# Mutating a nanobody against a PIN family toxin

The target is a putative PIN family toxin component of a bacterial toxin-antitoxin system.

Target sequence: MNTGRNTKKIKITVDTNILISVFVYPGTTVVRIFDDIFDGKILLGLSDEILREFTGVCVRKFDYDAETAVKYSDLIRRHSVIVYPTETVNIIKDEPDNRILECADEFKADYIISGDRHLLDVKKYKNIKIITPADFIKTL

Starting nanobody, numbered sequentially along the chain: QVQLQESGGGLVQAGGSLRLSCVASGRDFRLNAAVWFRQAPGKERKFVAAINIFGTRYAESVKGRFTISRDNAKNTVHLQMNSLKPEDTAVYYCHSIDSDTLQDYWGKGTQVTVSS

Predicted structure:
């Protein structure tokens, strides 16, 4: 007899640098996190703003052609929940970091995974914990 | 603390070769992936080559002349630069990201000067 379980998957938002790390500098920890995302064990929430920043960095900094950057963005999008934040956040000086907070709040993320000092220094935004990839793995 | 250190730059005549090295120090950081960038005077830093667990990638301007490789035993990434041209003159920087912390690290750079 299977009683059916209400299993609540962990919900995360990631900053742009984790997306760059997965494709350009893959290491064990970020690959492990993304394996769970691709397997559907963790829900990833992103916004169009985050994905546009990711493709922009790929092309401008890492010399990817636009077709390849779009293919990577499409891959991530297909395995993500795309949200459309309606409220503006302005608590961090670096504006792209505010876009991460907006996305995570709209998505109702449990965690923001980041290495950015500005985000990490916030520690917690509403009920959303802001932690490194290594610290996130410890919660699993 | 993690540090990246480039070496192997210098003055070389056009057509010559140089081998750059990027060594990571710090007991908890493995240099599994790295990107070489270069910056000519008055120009923006530009991508040169990348290596990671999936393979290698090169800027069009250096394909066939430069080879990036990794020496895991020495925690080092190399850039073999052959058939050097004056246009390759730049400071070359090594860059990597720690998967655990997402901190990025830059070396101080090594000067490559190619004389005609």
């Amino acid at each position: 007899m299977n009683t059916g379980r209400n299993t609540k998957k962990i919900k995360i938002t990631v900053d742009t640098n984790i997306l760059i790390s997965v494709f350009v500098y893959p290491g064990t920890t970020v690959v492990r996190i993304f394996d769970d995302i691709f397997d559907g064990k963790i829900l990833l929430g992103l916004s169009d703003e985050i994905l546009r920043e990711f493709t922009g960095v790929c092309v401008r900094k890492f010399d990817y052609d636009a077709e390849t950057a779009v293919k990577y963005s499409d891959l991530i999008r297909r395995h993500s929940v795309i949200v459309y934040p309606t409220e503006t956040v302005n608590i961090i000086k670096d504006e792209p970091d505010n876009r991460i907070l907006e996305c995570a709040d709209e998505f109702k993320a449990d965690y923001i995974i980041s290495g950015d000092r500005h985000l990490l220094d916030v520690k917690k935004y509403k009920n959303i914990k802001i932690i490194t990839p290594a610290d996130f793995i410890k919660t699993l | 603390q993690v540090q990246l250190q480039e070496s192997g730059g210098g003055l070389v005549q056009a057509g010559g070769s140089l081998r750059l090295s990027c060594v990571a120090s710090g007991r908890d950081f493995r240099l599994n992936a790295a990107v070489w960038f270069r910056q000519a005077p008055g120009k923006e830093r530009k991508f040169v080559a990348a290596i990671n667990i999936f393979g290698t990638r090169y800027a069009e301007s250096v394909k066939g002349r430069f080879t990036i490789s990794r020496d895991n035993a020495k925690n080092t990434v190399h850039l073999q630069m052959n058939s050097l041209k004056p246009e390759d003159t730049a400071v070359y920087y090594c860059h990597s990201i720690d998967s655990d912390t997402l901190q990025d690290y830059w070396g101080k750079g090594t000067q490559v000067t190619v004389s005609s």

All structures and binding outcomes here are computed, not measured.

Step 1. The mutations are N52G + I97M. The binder's Asn52, in CDR2, hydrogen-bonds to the target's Val24 backbone and touches Pro26, while Ile97, in CDR3, rests on the target's Tyr25. Is this variant at least as good as the starting design? Prediction: no, it falls far short. No reliable binding arrangement emerges. Glycine cannot make the side-chain hydrogen bond, but either mutation could be responsible.

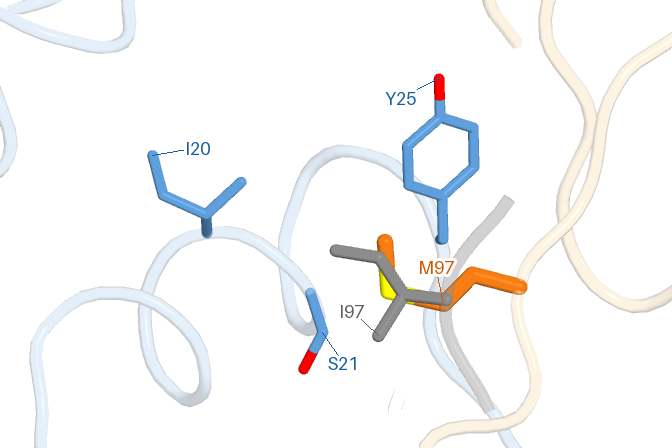
I97M near the target's Ile20, Ser21 and Tyr25, with the old side chain gray, the new one orange and target residues blue. These views use one predicted model apiece and draw its polar contacts as dashes; a bond that most other predictions lack is treated as absent in the text.

Step 2. In F29Y + L102V, the binder's Phe29 (CDR1) has no lasting target contact, and Leu102 (CDR3) lies against the target's Ile18, Ser114, Gly115 and Pro133. Is the effect on affinity enhancing, neutral or detrimental? Prediction: enhancing. Tyr29 also stays off the target. Val102 keeps Ile18 and Pro133 and trades the other two for Asn17, while the binder's Ser99 stops packing against the target's Val30. Valine may fit this partly hydrophobic patch more neatly, though an indirect contribution from Tyr29 is possible. Both mutations are carried forward.

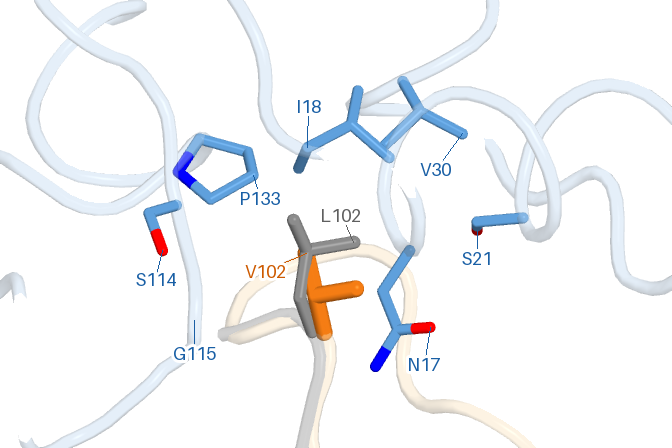
L102V among target residues including Asn17, Ile18, Gly115 and Pro133.

Step 3. A33S + R57N changes the binder's Ala33 (CDR1), which touches the target's Tyr25, and Arg57 (CDR2), which hydrogen-bonds to the target's Phe62 backbone and leans on Tyr64. Does the variant gain or lose affinity relative to the best design so far? Prediction: it loses a great deal. Its position on the target becomes uncertain. Serine adds polarity beside an aromatic ring and asparagine lacks arginine's reach, so either could hurt.

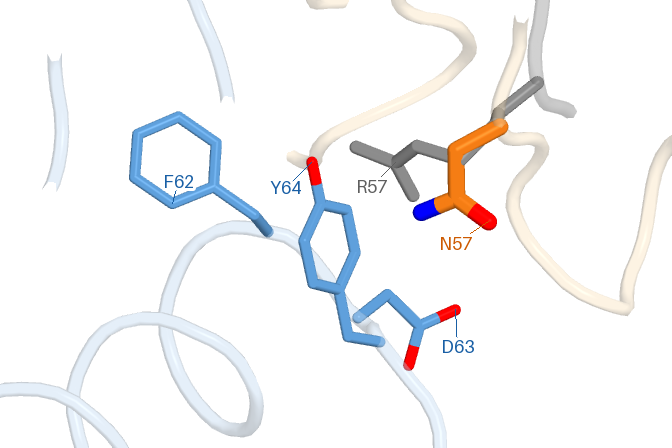
R57N beside the target's Phe62, Asp63 and Tyr64.

Step 4. R57Y + I97F puts aromatic rings in place of the binder's Arg57, which meets the target's Phe62 and Tyr64, and Ile97, which meets Tyr25. True or false: binding changes very little? Prediction: false, it deteriorates sharply. No dependable complex is modelled. Rings can stack with tyrosines, but these may be too rigid for the available space. The pair does not reveal which matters.

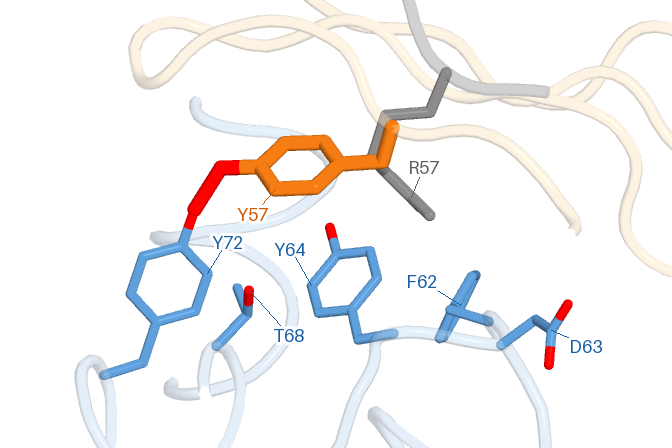
R57Y with the target's Phe62, Asp63, Tyr64, Thr68 and Tyr72.

Step 5. N52D + S99G alters the binder's Asn52, bonded to the target's Val24 backbone, and Ser99 (CDR3), which hydrogen-bonds to the backbone of the target's Gly27, Thr29 and Val30. What happens to complex formation? Prediction: it is strongly disfavored. The nanobody has no well-defined placement. Aspartate cannot donate a hydrogen bond as asparagine does, and glycine lacks serine's hydroxyl. Either loss could loosen the hold on the target's backbone.

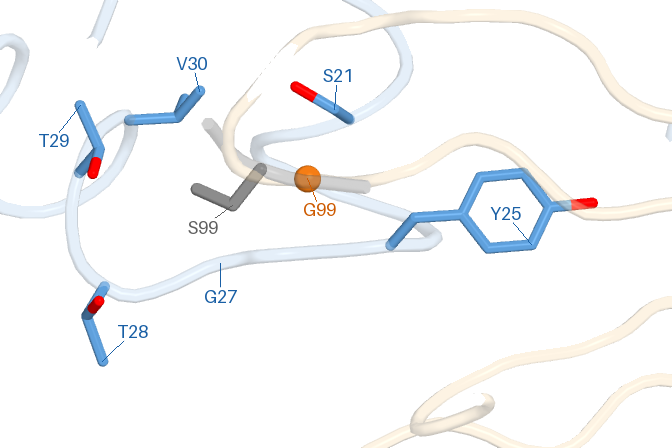
S99G near target residues including Gly27, Thr28, Thr29 and Val30.

Step 6. A33M + V35M enlarges two CDR1 residues of the binder. Both touch the target's Tyr25, and Val35 also reaches Phe62. Does this variant at least match the best design so far? Prediction: no, it is far weaker. A credible complex is not found. Methionine suits aromatic neighbors chemically, so the likelier problem is crowding at one or both positions.

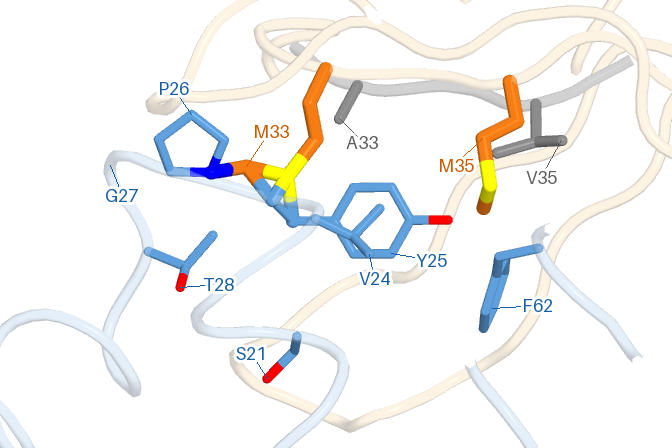
A33M + V35M with nearby target residues including Val24, Tyr25, Pro26 and Phe62.

Step 7. R57Y alone replaces the binder's arginine that bonds to the target's Phe62 backbone and lies along Tyr64. Would you class it as enhancing, neutral or detrimental? Prediction: severely detrimental. The binding arrangement becomes unreliable, probably because tyrosine cannot mimic a flexible chain ending in several hydrogen-bond donors. This mutation is enough to account for step 4, leaving the effect of I97F unknown.

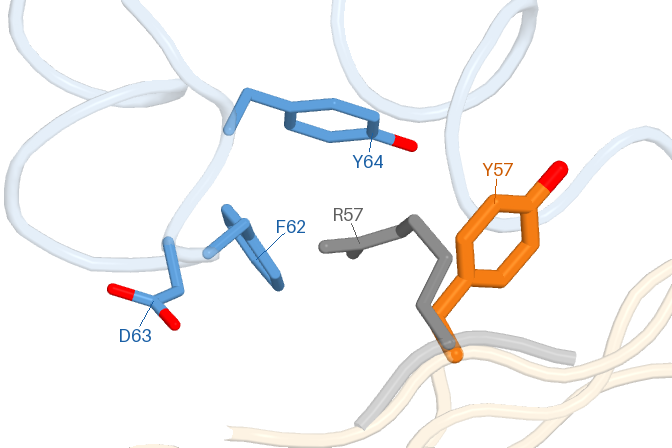
R57Y laid onto the earlier design's pose, beside the target's Phe62, Asp63 and Tyr64.

Step 8. I97G removes the binder's Ile97 side chain from its place against the target's Tyr25. Can you tell whether affinity rises or falls? Prediction: it falls steeply. No trustworthy fit remains. Glycine presumably leaves a gap beside the ring, and it may also make CDR3 too flexible.

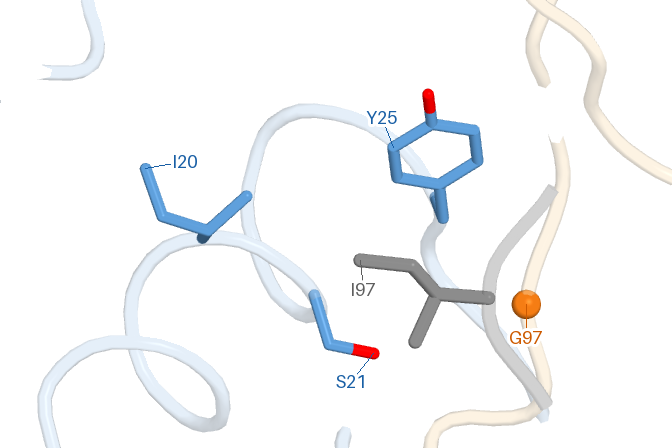
I97G laid onto the earlier design's pose, near the target's Ile20, Ser21 and Tyr25.

Step 9. N52I swaps the binder's Asn52, which bonds to the target's Val24 backbone and touches Pro26, for a hydrophobic residue of similar size. True or false: this makes little difference to binding? Prediction: false, binding is much worse. The modelled complex is no longer convincing. Isoleucine, like glycine and aspartate, has no side-chain hydrogen-bond donor, which suggests that the position needs one.

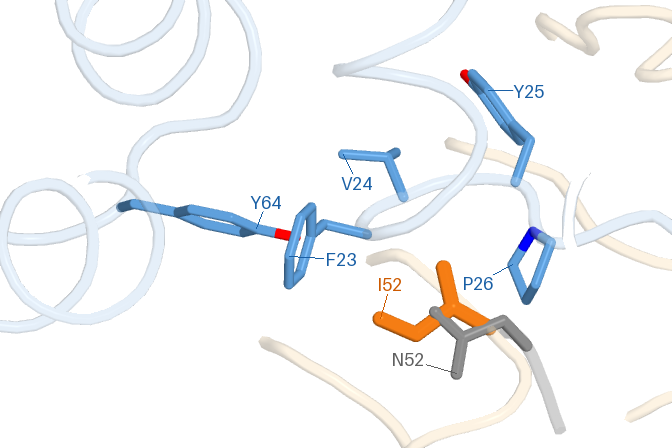
N52I beside the target's Phe23, Val24, Tyr25, Pro26 and Tyr64.

Step 10. F54V shrinks the binder's Phe54, a CDR2 residue that sits against the target's Pro26. How does complex formation respond? Prediction: it is heavily disfavored. Val54 makes no consistent target contact. In the binder's CDR3, Ser99 also loses its bonds to the target's Gly27 and Val30 backbone, and Asp100 stops packing against the target's Ala134. Aromatic rings pair well with proline, and this pairing may steady the whole nanobody.

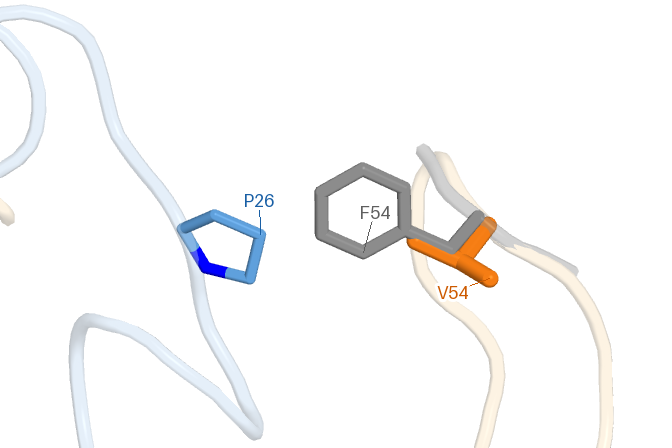
F54V next to the target's Pro26.

Step 11. I97M, now on its own, replaces the binder's branched Ile97 beside the target's Tyr25. Is the variant at least the equal of the best design so far? Prediction: yes, and it surpasses it. Met97 keeps the Tyr25 contact and also reaches the target's Ser21. A longer, flexible hydrophobic chain seems to fill the space that glycine would leave empty. This points to N52G as the trouble in step 1, although that design lacked F29Y + L102V. I97M is carried forward.

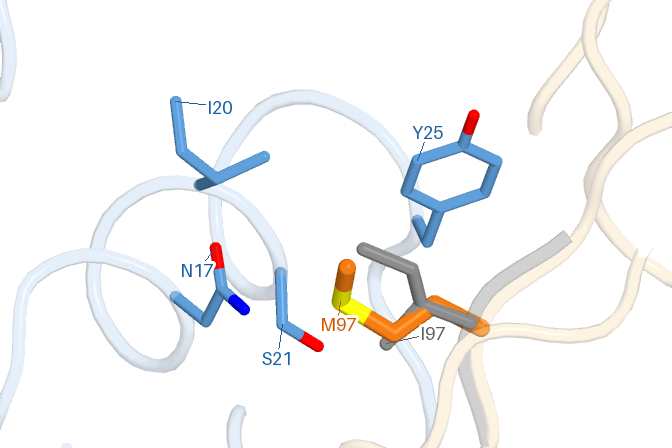
I97M with the target's Asn17, Ile20, Ser21 and Tyr25.

Step 12. In R57N + D98S, the binder's Arg57 now hydrogen-bonds to the target's Tyr64 as well as the Phe62 backbone, while Asp98 (CDR3) has no regular target contact. Is the pair enhancing, neutral or detrimental? Prediction: strongly detrimental. Asn57 only grazes the target's Tyr64, and Ser98 only brushes Ser21. The binder's Gln103 also loses its bond to the target's Gly115 backbone. Asparagine looks too short to stand in for arginine, though D98S may contribute.

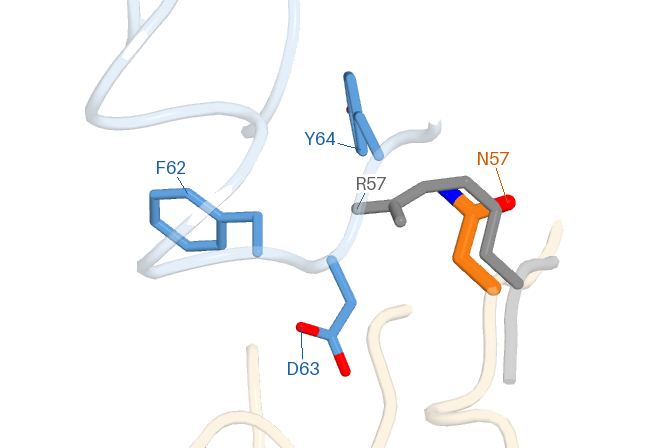
R57N near the target's Phe62, Asp63 and Tyr64.

Step 13. R57Q + T101N changes the binder's Arg57, bonded to the target's Phe62 and Tyr64, and Thr101 (CDR3), which lightly touches the target's Gly115 and Pro133. Is affinity gained or lost? Prediction: much of it is lost. The nanobody cannot be placed with any certainty. Glutamine is longer than asparagine but still lacks arginine's reach and charge, a plausible cause that cannot be separated from T101N.

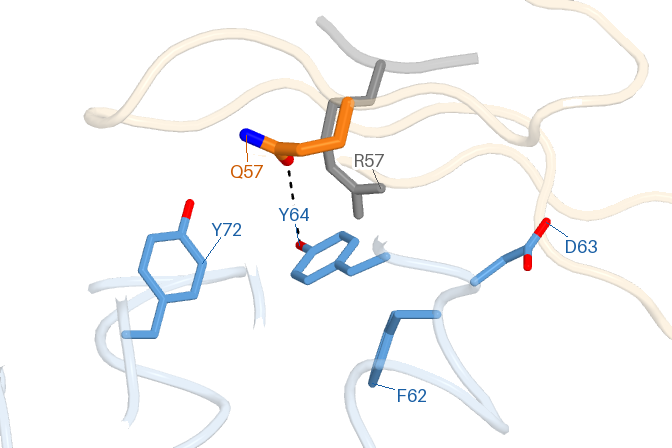
R57Q with the target's Phe62, Asp63, Tyr64 and Tyr72.

Step 14. D104E lengthens the binder's Asp104, a CDR3 residue in marginal contact with the target's Asn17. True or false: binding stays much as it is? Prediction: true. Glu104 gains a hydrogen bond to the target's Asn17 and a salt bridge with Lys61, yet these bring no clear benefit. They may only repay the cost of shedding water and ordering a longer side chain. The mutation is not kept.

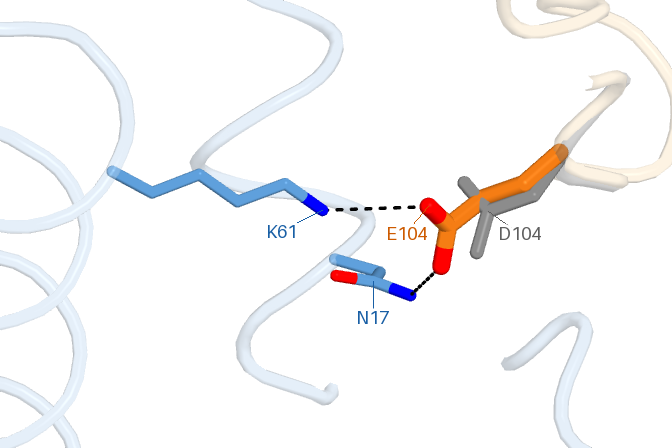
D104E with the target's Asn17 and Lys61.

Step 15. R57A trims to a methyl group the binder's Arg57, which bonds to the target's Phe62 backbone and Tyr64. What do you expect for complex formation? Prediction: it is greatly disfavored. No secure placement is found. Alanine is unlikely to clash with anything, so the loss probably reflects arginine's own hydrogen bonds and packing.

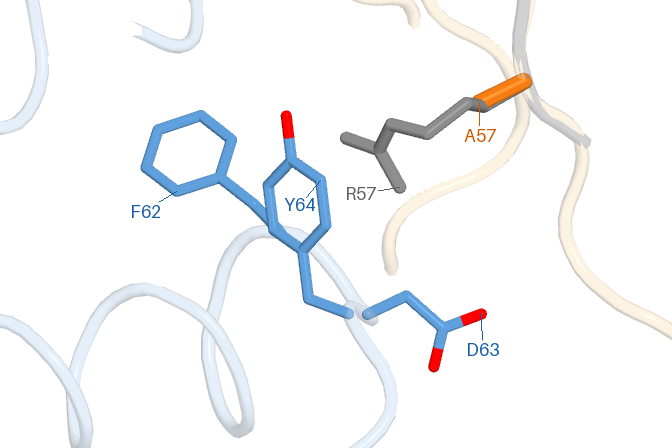
R57A laid onto the earlier design's pose, beside the target's Phe62, Asp63 and Tyr64.

The best design overall comes from step 11 and carries F29Y + I97M + L102V. It is predicted to bind far better than the starting nanobody, with a confidently modelled interface.

Final sequence: QVQLQESGGGLVQAGGSLRLSCVASGRDYRLNAAVWFRQAPGKERKFVAAINIFGTRYAESVKGRFTISRDNAKNTVHLQMNSLKPEDTAVYYCHSMDSDTVQDYWGKGTQVTVSS

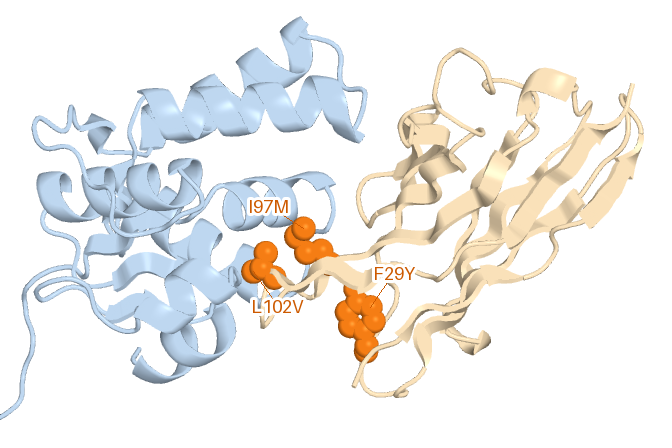
The whole final complex, with the target pale blue, the binder pale orange and the side chains that differ from the start as orange spheres.

The predictions favor a binder that closely surrounds the target's Tyr25 and Pro26. At Tyr25, that means methionine at binder position 97, alongside small residues at 33 and 35 and the hydrogen bond from His95. At Pro26, it means an aromatic ring at binder position 54 and asparagine at 52 to bond with the neighboring backbone. The target's Phe62 and Tyr64 call for arginine at binder position 57, while the binder's framework residues Phe37 and Phe47 also cover Phe62.

The favored design further keeps the binder's Ser99 against the target's backbone from Gly27 to Val30 and places Val102 against the target's Ile18 and Pro133, though neither position was tested alone. The predictions argue against replacing the binder's Asn52 or Arg57, shrinking its hydrophobic side chains at 54 or 97, or enlarging 33 and 35 together. Extra polar contacts from position 104 offer no clear predicted gain.